Designing an antibody against the RapGH repressor

The target is the RapGH repressor from Eubacteriales, or possibly one domain of it. Its binding site spans two helical regions and an adjoining loop. The binder is an antibody Fv, with its heavy and light chains each numbered sequentially. All structures and changes in binding here are computed, not measured.

Target sequence: MDDATLAVVIGDNIRKYRERANLTQGQLAEQAGVGTAFISRVERGEKMMKLKTLYAIADALQVGFDALVYQEHHNVSSQNIIKMLSNKSPEFISGVEQLVRVCIDQFDKEDL

Starting design: VH: EVQLVESGGGLIQPGGSLRLSCAASGLDFRYSNFSWVRQAPGKGLEWVSVIFHNGNTDYADSVKGRFTISRDNSKNTLYLQMNSLRAEDTAVYYCARTLYNDFSWGQGTLVTVSS VL: DIQMTQSPSSLSASVGDRVTITCQASQDIDDSVNWYQQKPGKAPKLLIYDASKLQTGVPSRFSGSGSGTDFTFTISSLQPEDIATYYCQQEGEERWTFGQGTRLEIK

Here is the predicted structure of the unmutated complex.
Amino acid sequence: MDDATLAVVIGDNIRKYRERANLTQGQLAEQAGVGTAFISRVERGEKMMKLKTLYAIADALQVGFDALVYQEHHNVSSQNIIKMLSNKSPEFISGVEQLVRVCIDQFDKEDL
Amino acid sequence: EVQLVESGGGLIQPGGSLRLSCAASGLDFRYSNFSWVRQAPGKGLEWVSVIFHNGNTDYADSVKGRFTISRDNSKNTLYLQMNSLRAEDTAVYYCARTLYNDFSWGQGTLVTVSS
Amino acid sequence: DIQMTQSPSSLSASVGDRVTITCQASQDIDDSVNWYQQKPGKAPKLLIYDASKLQTGVPSRFSGSGSGTDFTFTISSLQPEDIATYYCQQEGEERWTFGQGTRLEIK
């Protein structure tokens, strides 16, 4: 993922969670200790931020970094899988990971 | 190398319609935001419209309701549909990519609105 | 909308002179200012972004400074090829505005 694409993904996520929190760009900016123009540019994918600033925004929005830096999956089944694994041993989780790799190899390559 | 190439300019009478195109290459069009900017002969730069990667749009007050910006991601092409043209719309029209750390401009296409 | 007031509207200077152009924004826009050079018949060329950052391939005699509302663009030693019109542009919001432009001539 190049820098421009990452900026767009982060910006889209920040806008999404800000709107869910019923915050204006100015209100988020104040809580994160940045200017309103900075938030506006970030949300447009036109500004990359330092890790410290991303932390402040994530904290203001009450979300984790994963919510801001990864594309959200609108797949309820993915969330259910995460929940199913929450109390499993490392060995169990490693086995599940290997099964997922097999599925990706067999079904996601668009091979016959 | 990012390239933006405008086309579709020409001479049109007041009240007429014209559609501009901007062909883009050397970039990921799906994740790019684009603006149209115009410059009347001998005058400064004036922002016209923006379209974001998610399809959201905005317009300068002087063109709102008459111009429509659009994009076709399958053709890597940006459009500006201009209706109800006025003499004041006479300008060179530039398309520009609006992502951080990469501001690319086309060479422009001339639109002349004259009776 | 955010207004950008650019001055002067034109200026004439000699090769080797230090040239200064200013823009004032109608509200605080942090460092959200770009500076462009435009030669006749050509598209604008980005020189400075984020108020002070030099675009790749742009000579180091060009610089920018400022934050908030007051911004300055400087050519440290004017060269003959710097004859152009210069524009500031704000991107503190999605609705861009440009300064009026400064036509730079060599004496």

On the target, the site includes a stretch from Asp3 to Arg15 and another from Ala37 to Met48, where Arg41, Arg44, Glu46 and Lys47 make a highly charged surface. Each candidate is built from, and compared with, the best design so far, called the parent.

1. Does heavy L99P + light G92L make the antibody less effective at binding? Yes, it is predicted to be far less effective. In the parent, heavy Leu99 in CDR-H3 rests against target Ala4, and light Gly92 in CDR-L3 skims target Ala37, Ser40 and Arg44. The candidate yields no reliable bound structure. Proline restricts a backbone and leucine needs more room than glycine, so either could be responsible.

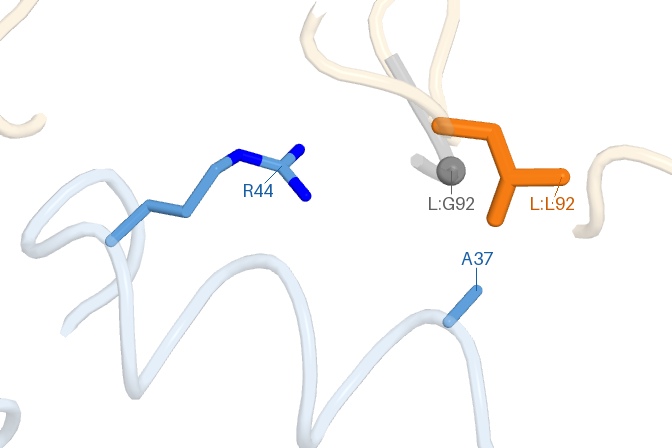
Light G92L near target Ala37 and Arg44, with the old side chain gray, the new one orange and target residues blue. Throughout, dashed lines are the polar contacts of just the one model drawn; some don't hold up in repeat predictions, and the text doesn't count them.

2. Say we engineer in light E91I + E93S: gain, loss, or no real change? A predicted gain, and this becomes the parent. In CDR-L3, Glu91 forms a salt bridge with target Arg41 but lies close to the like-charged target Glu46. Ile91 gives up both, while still packing against Arg41 and hydrogen-bonding through its backbone to target Arg44. Light position 93 only brushes target Ser40 and Arg44, before and after. Relief of repulsion may outweigh the lost bridge, though neither edit is tested alone.

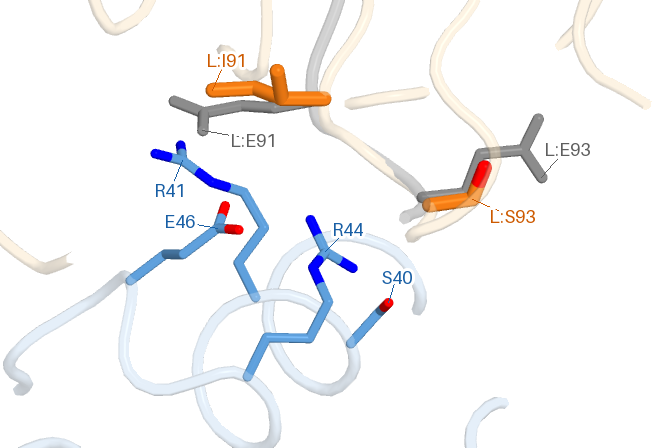
Light E91I + E93S beside target Ser40, Arg41, Arg44 and Glu46.

3. How should heavy N56D + light D30E rank against the parent? About level in predicted binding, so the parent stays. Heavy position 56 in CDR-H2 only grazes target Arg15 either way. In CDR-L1, the longer Glu30 goes beyond aspartate's faint contact, packing against target Gly35 and Ala37 and hydrogen-bonding to the backbone of target Thr36, Ala37 and Phe38. These extra contacts bring the pair no evident benefit.

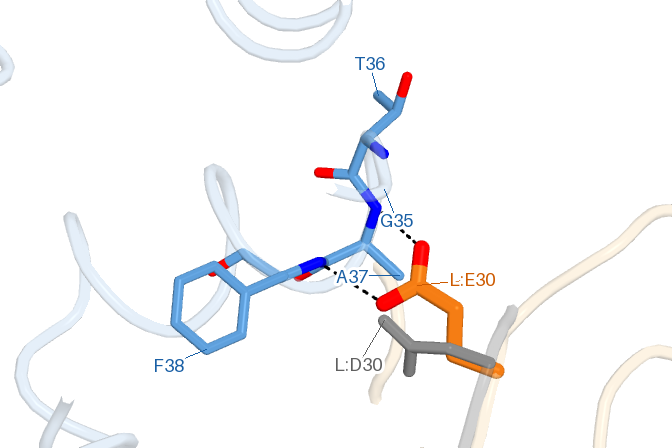
Light D30E beside target Gly35, Thr36, Ala37 and Phe38.

4. Quick check on heavy N56R + L99G: gain, loss, or wash? A computed gain, and both edits carry forward. Heavy Arg56 now lies against target Arg15, despite their shared positive charge. Heavy Gly99 loses leucine's contact with target Ala4 and just reaches target Gly45 and Glu46. Arginines can stack their flat ends, and glycine may let CDR-H3 relax, but the contacts give no clear explanation.

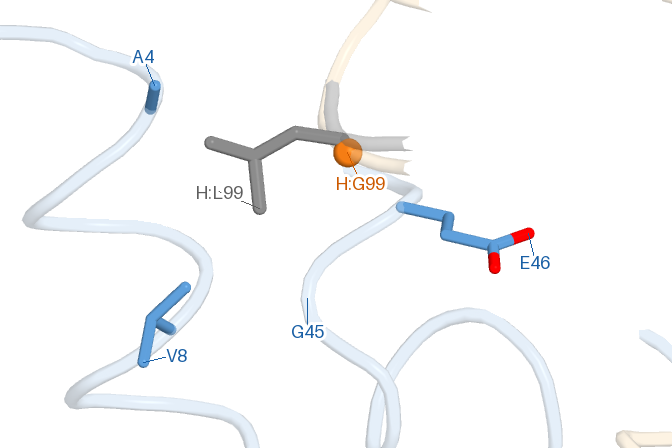
Heavy L99G near target Ala4, Val8, Gly45 and Glu46.

5. Does heavy Y31I + G99S weaken binding? No, the prediction is stronger binding, making this the new parent. In CDR-H1, Tyr31 covers target Thr5 and Val8 and hydrogen-bonds to target Gln71, whereas Ile31 sits against target Ala4. Heavy Ser99 makes only light contact, with target Ala4 and Gly45. Elsewhere, two backbone hydrogen bonds disappear and heavy Tyr100 gains packing against target Ala7. A compact hydrophobic group may fit this helix better, although serine could also contribute.

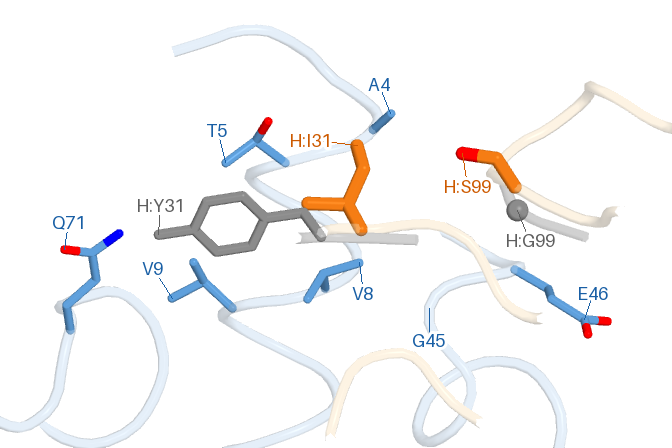
Heavy Y31I + G99S near target Ala4, Thr5, Val8, Gly45 and Gln71.

6. Suppose we introduce heavy H53Q + light G92D: what happens to binding? A large predicted loss, and the parent stands. Its heavy His53, in CDR-H2, nestles against target Val8 and Asp12 and hydrogen-bonds to Asp12, while the backbone of light Gly92 bonds to target Arg44. The candidate cannot be placed on the target with confidence. Losing the histidine ring or crowding the glycine's position could each explain that.

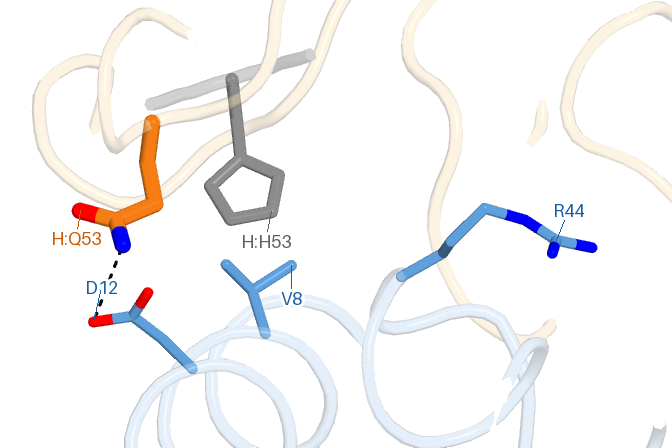
Heavy H53Q near target Val8, Asp12 and Arg44.

7. Where does heavy D28N + light E94D rank? Above the parent in modelled binding, and it takes over. In CDR-L3, Glu94 hardly reaches target Ser40 and Arg44, but the shorter Asp94 forms a salt bridge with Arg44. In CDR-H1, Asn28 grazes target Thr5, where aspartate has no lasting contact. New hydrogen bonds also link heavy Asn33 to target Glu46 and the light Ser93 backbone to target Arg44. Better placement of the negative charge is a plausible cause, though the edits are not separated.

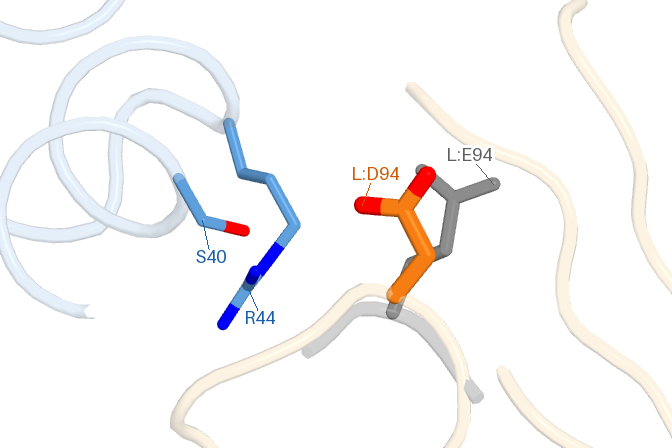
Light E94D beside target Ser40 and Arg44.

8. Is heavy H53F + R56Y a gain, a loss, or a wash? A predicted loss, so neither edit is kept. Heavy Phe53 retains the packing against target Val8 and Asp12 and adds target Arg44, but cannot supply histidine's hydrogen bond to Asp12. Heavy Tyr56 loses touch with target Arg15, and the light Ser93 bond to Arg44 also goes. Added hydrophobic contact seems a poor substitute for these polar interactions.

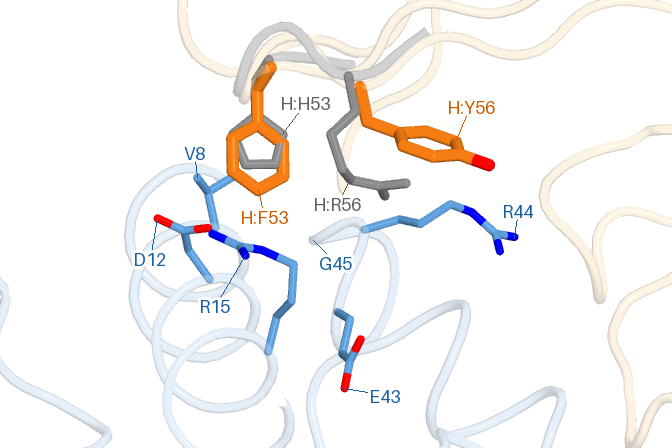
Heavy H53F + R56Y near target Val8, Asp12, Arg15 and Arg44.

9. Does heavy N33S + T98K make the antibody a poorer binder? Yes, poorer by prediction, and the parent remains. Heavy Asn33 in CDR-H1 hydrogen-bonds to target Glu46 and the backbone of target Arg44; the shorter serine holds neither. Heavy Thr98 in CDR-H3 also bonds to Glu46. Lysine might seem a natural partner for that acid, but it only packs there and brings positive charge near target Arg41. Dismantling these hydrogen bonds probably accounts for the decline.

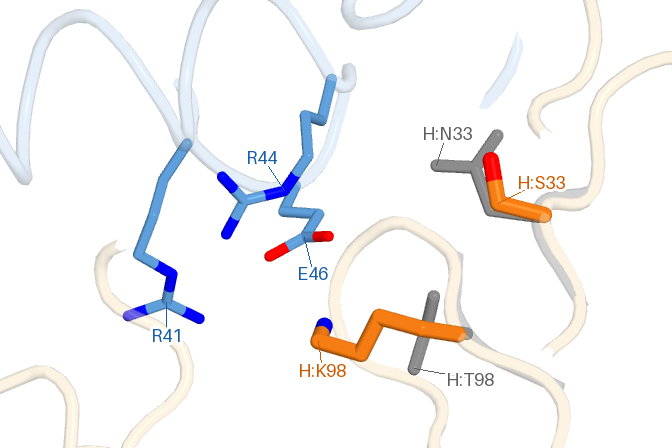
Heavy N33S + T98K near target Arg41, Arg44 and Glu46.

10. Say we build heavy N33D + N101E: does binding rise, fall, or hold? It is predicted to fall sharply, and the candidate is dropped. Heavy Asp33 loses both of asparagine's hydrogen bonds and scarcely meets target Arg44. In CDR-H3, Glu101 loses asparagine's faint contact with target Glu46. Aspartate lacks the amide's donor group, and both edits add negative charge around Glu46, which likely repels them.

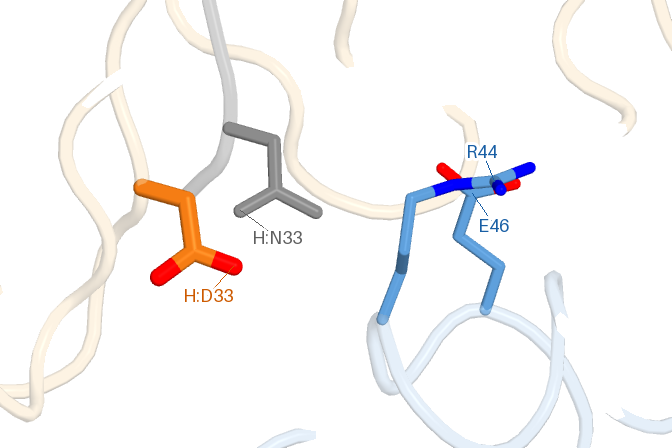
Heavy N33D near target Arg44 and Glu46.

11. How does heavy S99D + Y100L compare with the parent? Roughly level in computed binding, so it is not adopted. Heavy Leu100 lies against the same target residues as tyrosine: Asp3, Ala4, Ala7, Lys47 and Met48. Heavy Asp99 stays peripheral, adding only glancing contact with target Gly45 and Glu46. Filling the space at position 100 appears not to require an aromatic ring.

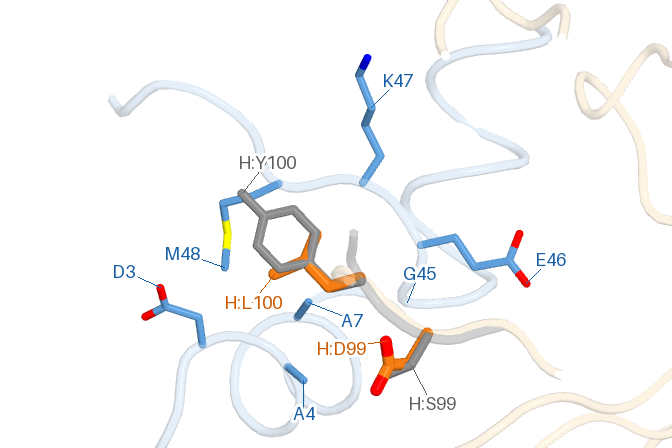
Heavy S99D + Y100L near target Asp3, Ala4, Ala7, Glu46, Lys47 and Met48.

12. And heavy Y100L + light D30N: gain, loss, or wash? A predicted wash, leaving the parent in place. Heavy Leu100 again preserves tyrosine's packing. Light Asn30 loses the hydrogen bond that aspartate makes to the target Phe38 backbone in this parent, and only skims target Ala37 and Phe38. That bond seems dispensable.

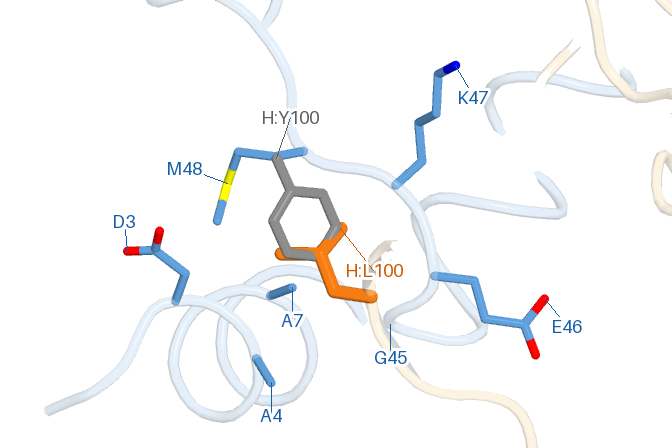
Heavy Y100L among target Asp3, Ala4, Ala7, Lys47 and Met48.

13. Does heavy I31F + Y100F reduce binding? Yes, in the model it does, and the parent is retained. Heavy Ile31 sits against target Ala4 and Thr5, while phenylalanine shifts to Thr5 and Val8, much like the original tyrosine. Heavy Phe100 keeps most of its neighbours but loses target Ala7. Since leucine is tolerated at 100, the ring at 31 is a reasonable suspect, though unproven.

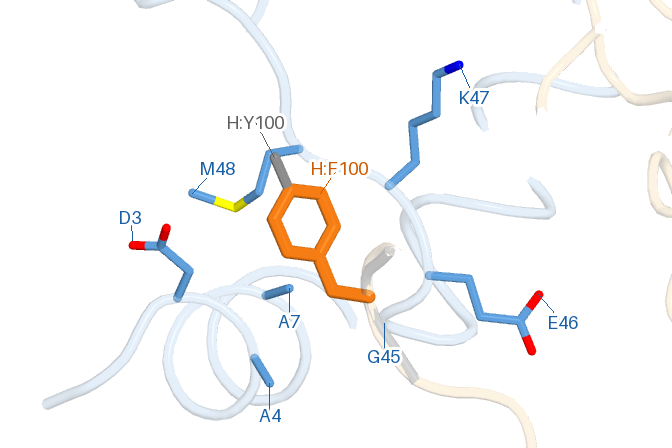
Heavy Y100F among target Asp3, Ala4, Ala7, Lys47 and Met48.

14. Suppose we add light S32Q + G92N: what becomes of binding? A large computed loss, so both are discarded. The two original residues touch the target only lightly. Gln32 in CDR-L1 now presses against target Ala37 and Arg41 and hydrogen-bonds to Arg41, while Asn92 meets Ala37 and bonds through its backbone to target Ser40. However, light Asp31 loses its salt bridges to target Arg41 and Lys47, light Ser93 loses its bond to target Arg44, and light Lys53 approaches the like-charged Lys47. The added bulk apparently displaces more valuable interactions.

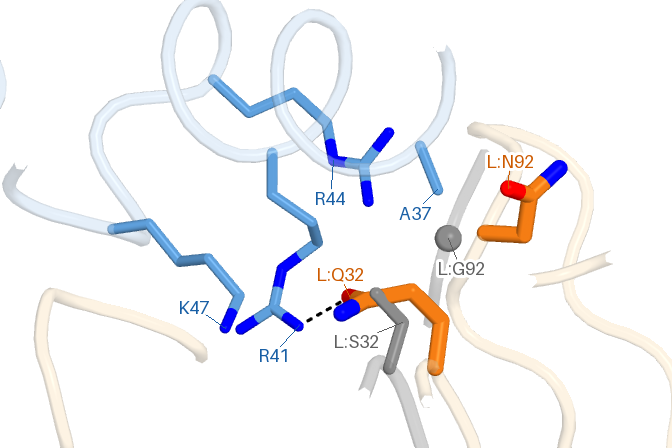
Light S32Q + G92N near target Ala37, Arg41, Arg44 and Lys47.

15. Where should light D30F + G92M rank? Far below the parent in predicted binding, and it is set aside. Light Phe30 forfeits the bond to the target Phe38 backbone and only grazes target Ala37. Light Met92 packs against Ala37 and makes backbone hydrogen bonds to target Ser40 and Arg44, but the bonds from heavy Asn33 to target Glu46 and light Ser93 to Arg44 vanish. Every replacement of light Gly92 accompanies a steep decline, which suggests glycine's size or flexibility matters, although each comes with a second edit.

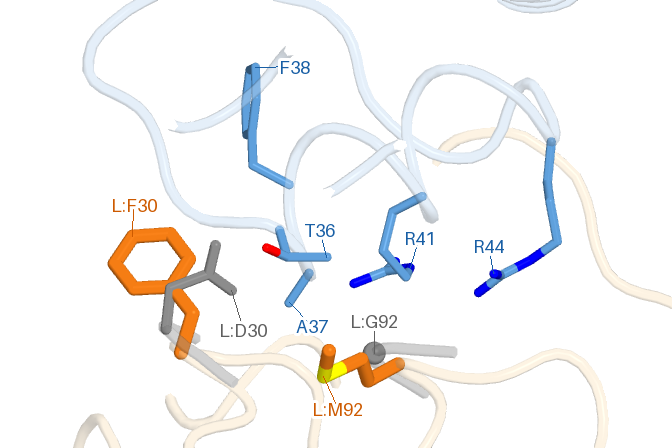
Light D30F + G92M near target Ala37, Phe38, Arg41 and Arg44.

The best design overall is candidate 7, carrying heavy D28N + Y31I + N56R + L99S and light E91I + E93S + E94D. Its predicted binding is far better than the starting design's, and its interface is modelled with confidence.

Final design: VH: EVQLVESGGGLIQPGGSLRLSCAASGLNFRISNFSWVRQAPGKGLEWVSVIFHNGRTDYADSVKGRFTISRDNSKNTLYLQMNSLRAEDTAVYYCARTSYNDFSWGQGTLVTVSS VL: DIQMTQSPSSLSASVGDRVTITCQASQDIDDSVNWYQQKPGKAPKLLIYDASKLQTGVPSRFSGSGSGTDFTFTISSLQPEDIATYYCQQIGSDRWTFGQGTRLEIK

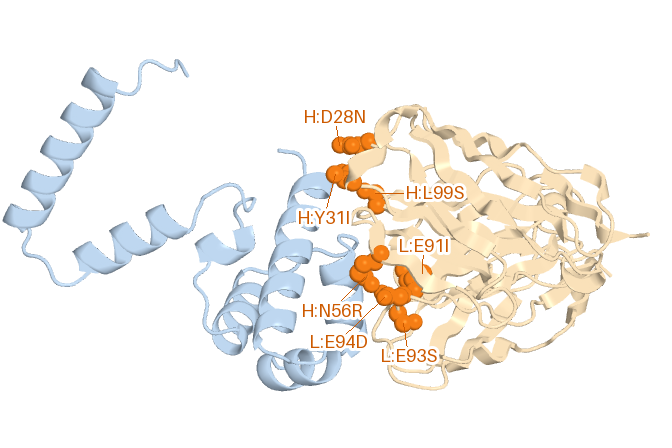
The whole final complex, with the target pale blue, the binder pale orange and side chains that differ from the start as orange spheres.

What does this target want from a binder? The predictions favor acids aimed at its basic residues: light Asp31 and Asp50 for target Arg41 and Lys47, and light Asp94 for target Arg44. Around target Glu46 they favor neutral side chains, with heavy Asn33 and Thr98 supplying hydrogen bonds and light Ile91 packing against nearby Arg41.

They also favor heavy Phe52 against target Arg44, heavy His53 bonding to target Asp12, and heavy Arg56 alongside target Arg15. The target's first helix appears to suit a compact hydrophobic residue at heavy 31, tyrosine or leucine at heavy 100, and a small residue at heavy 99. Light 30 tolerates aspartate, glutamate or asparagine.

Bearing in mind that all edits come in pairs, the predictions argue against replacing light Gly92, enlarging light Ser32, giving up the hydrogen bonds of heavy 33, 53 and 98, or putting charge at heavy 33 or 98. New contacts are no bargain when they disturb the existing polar network.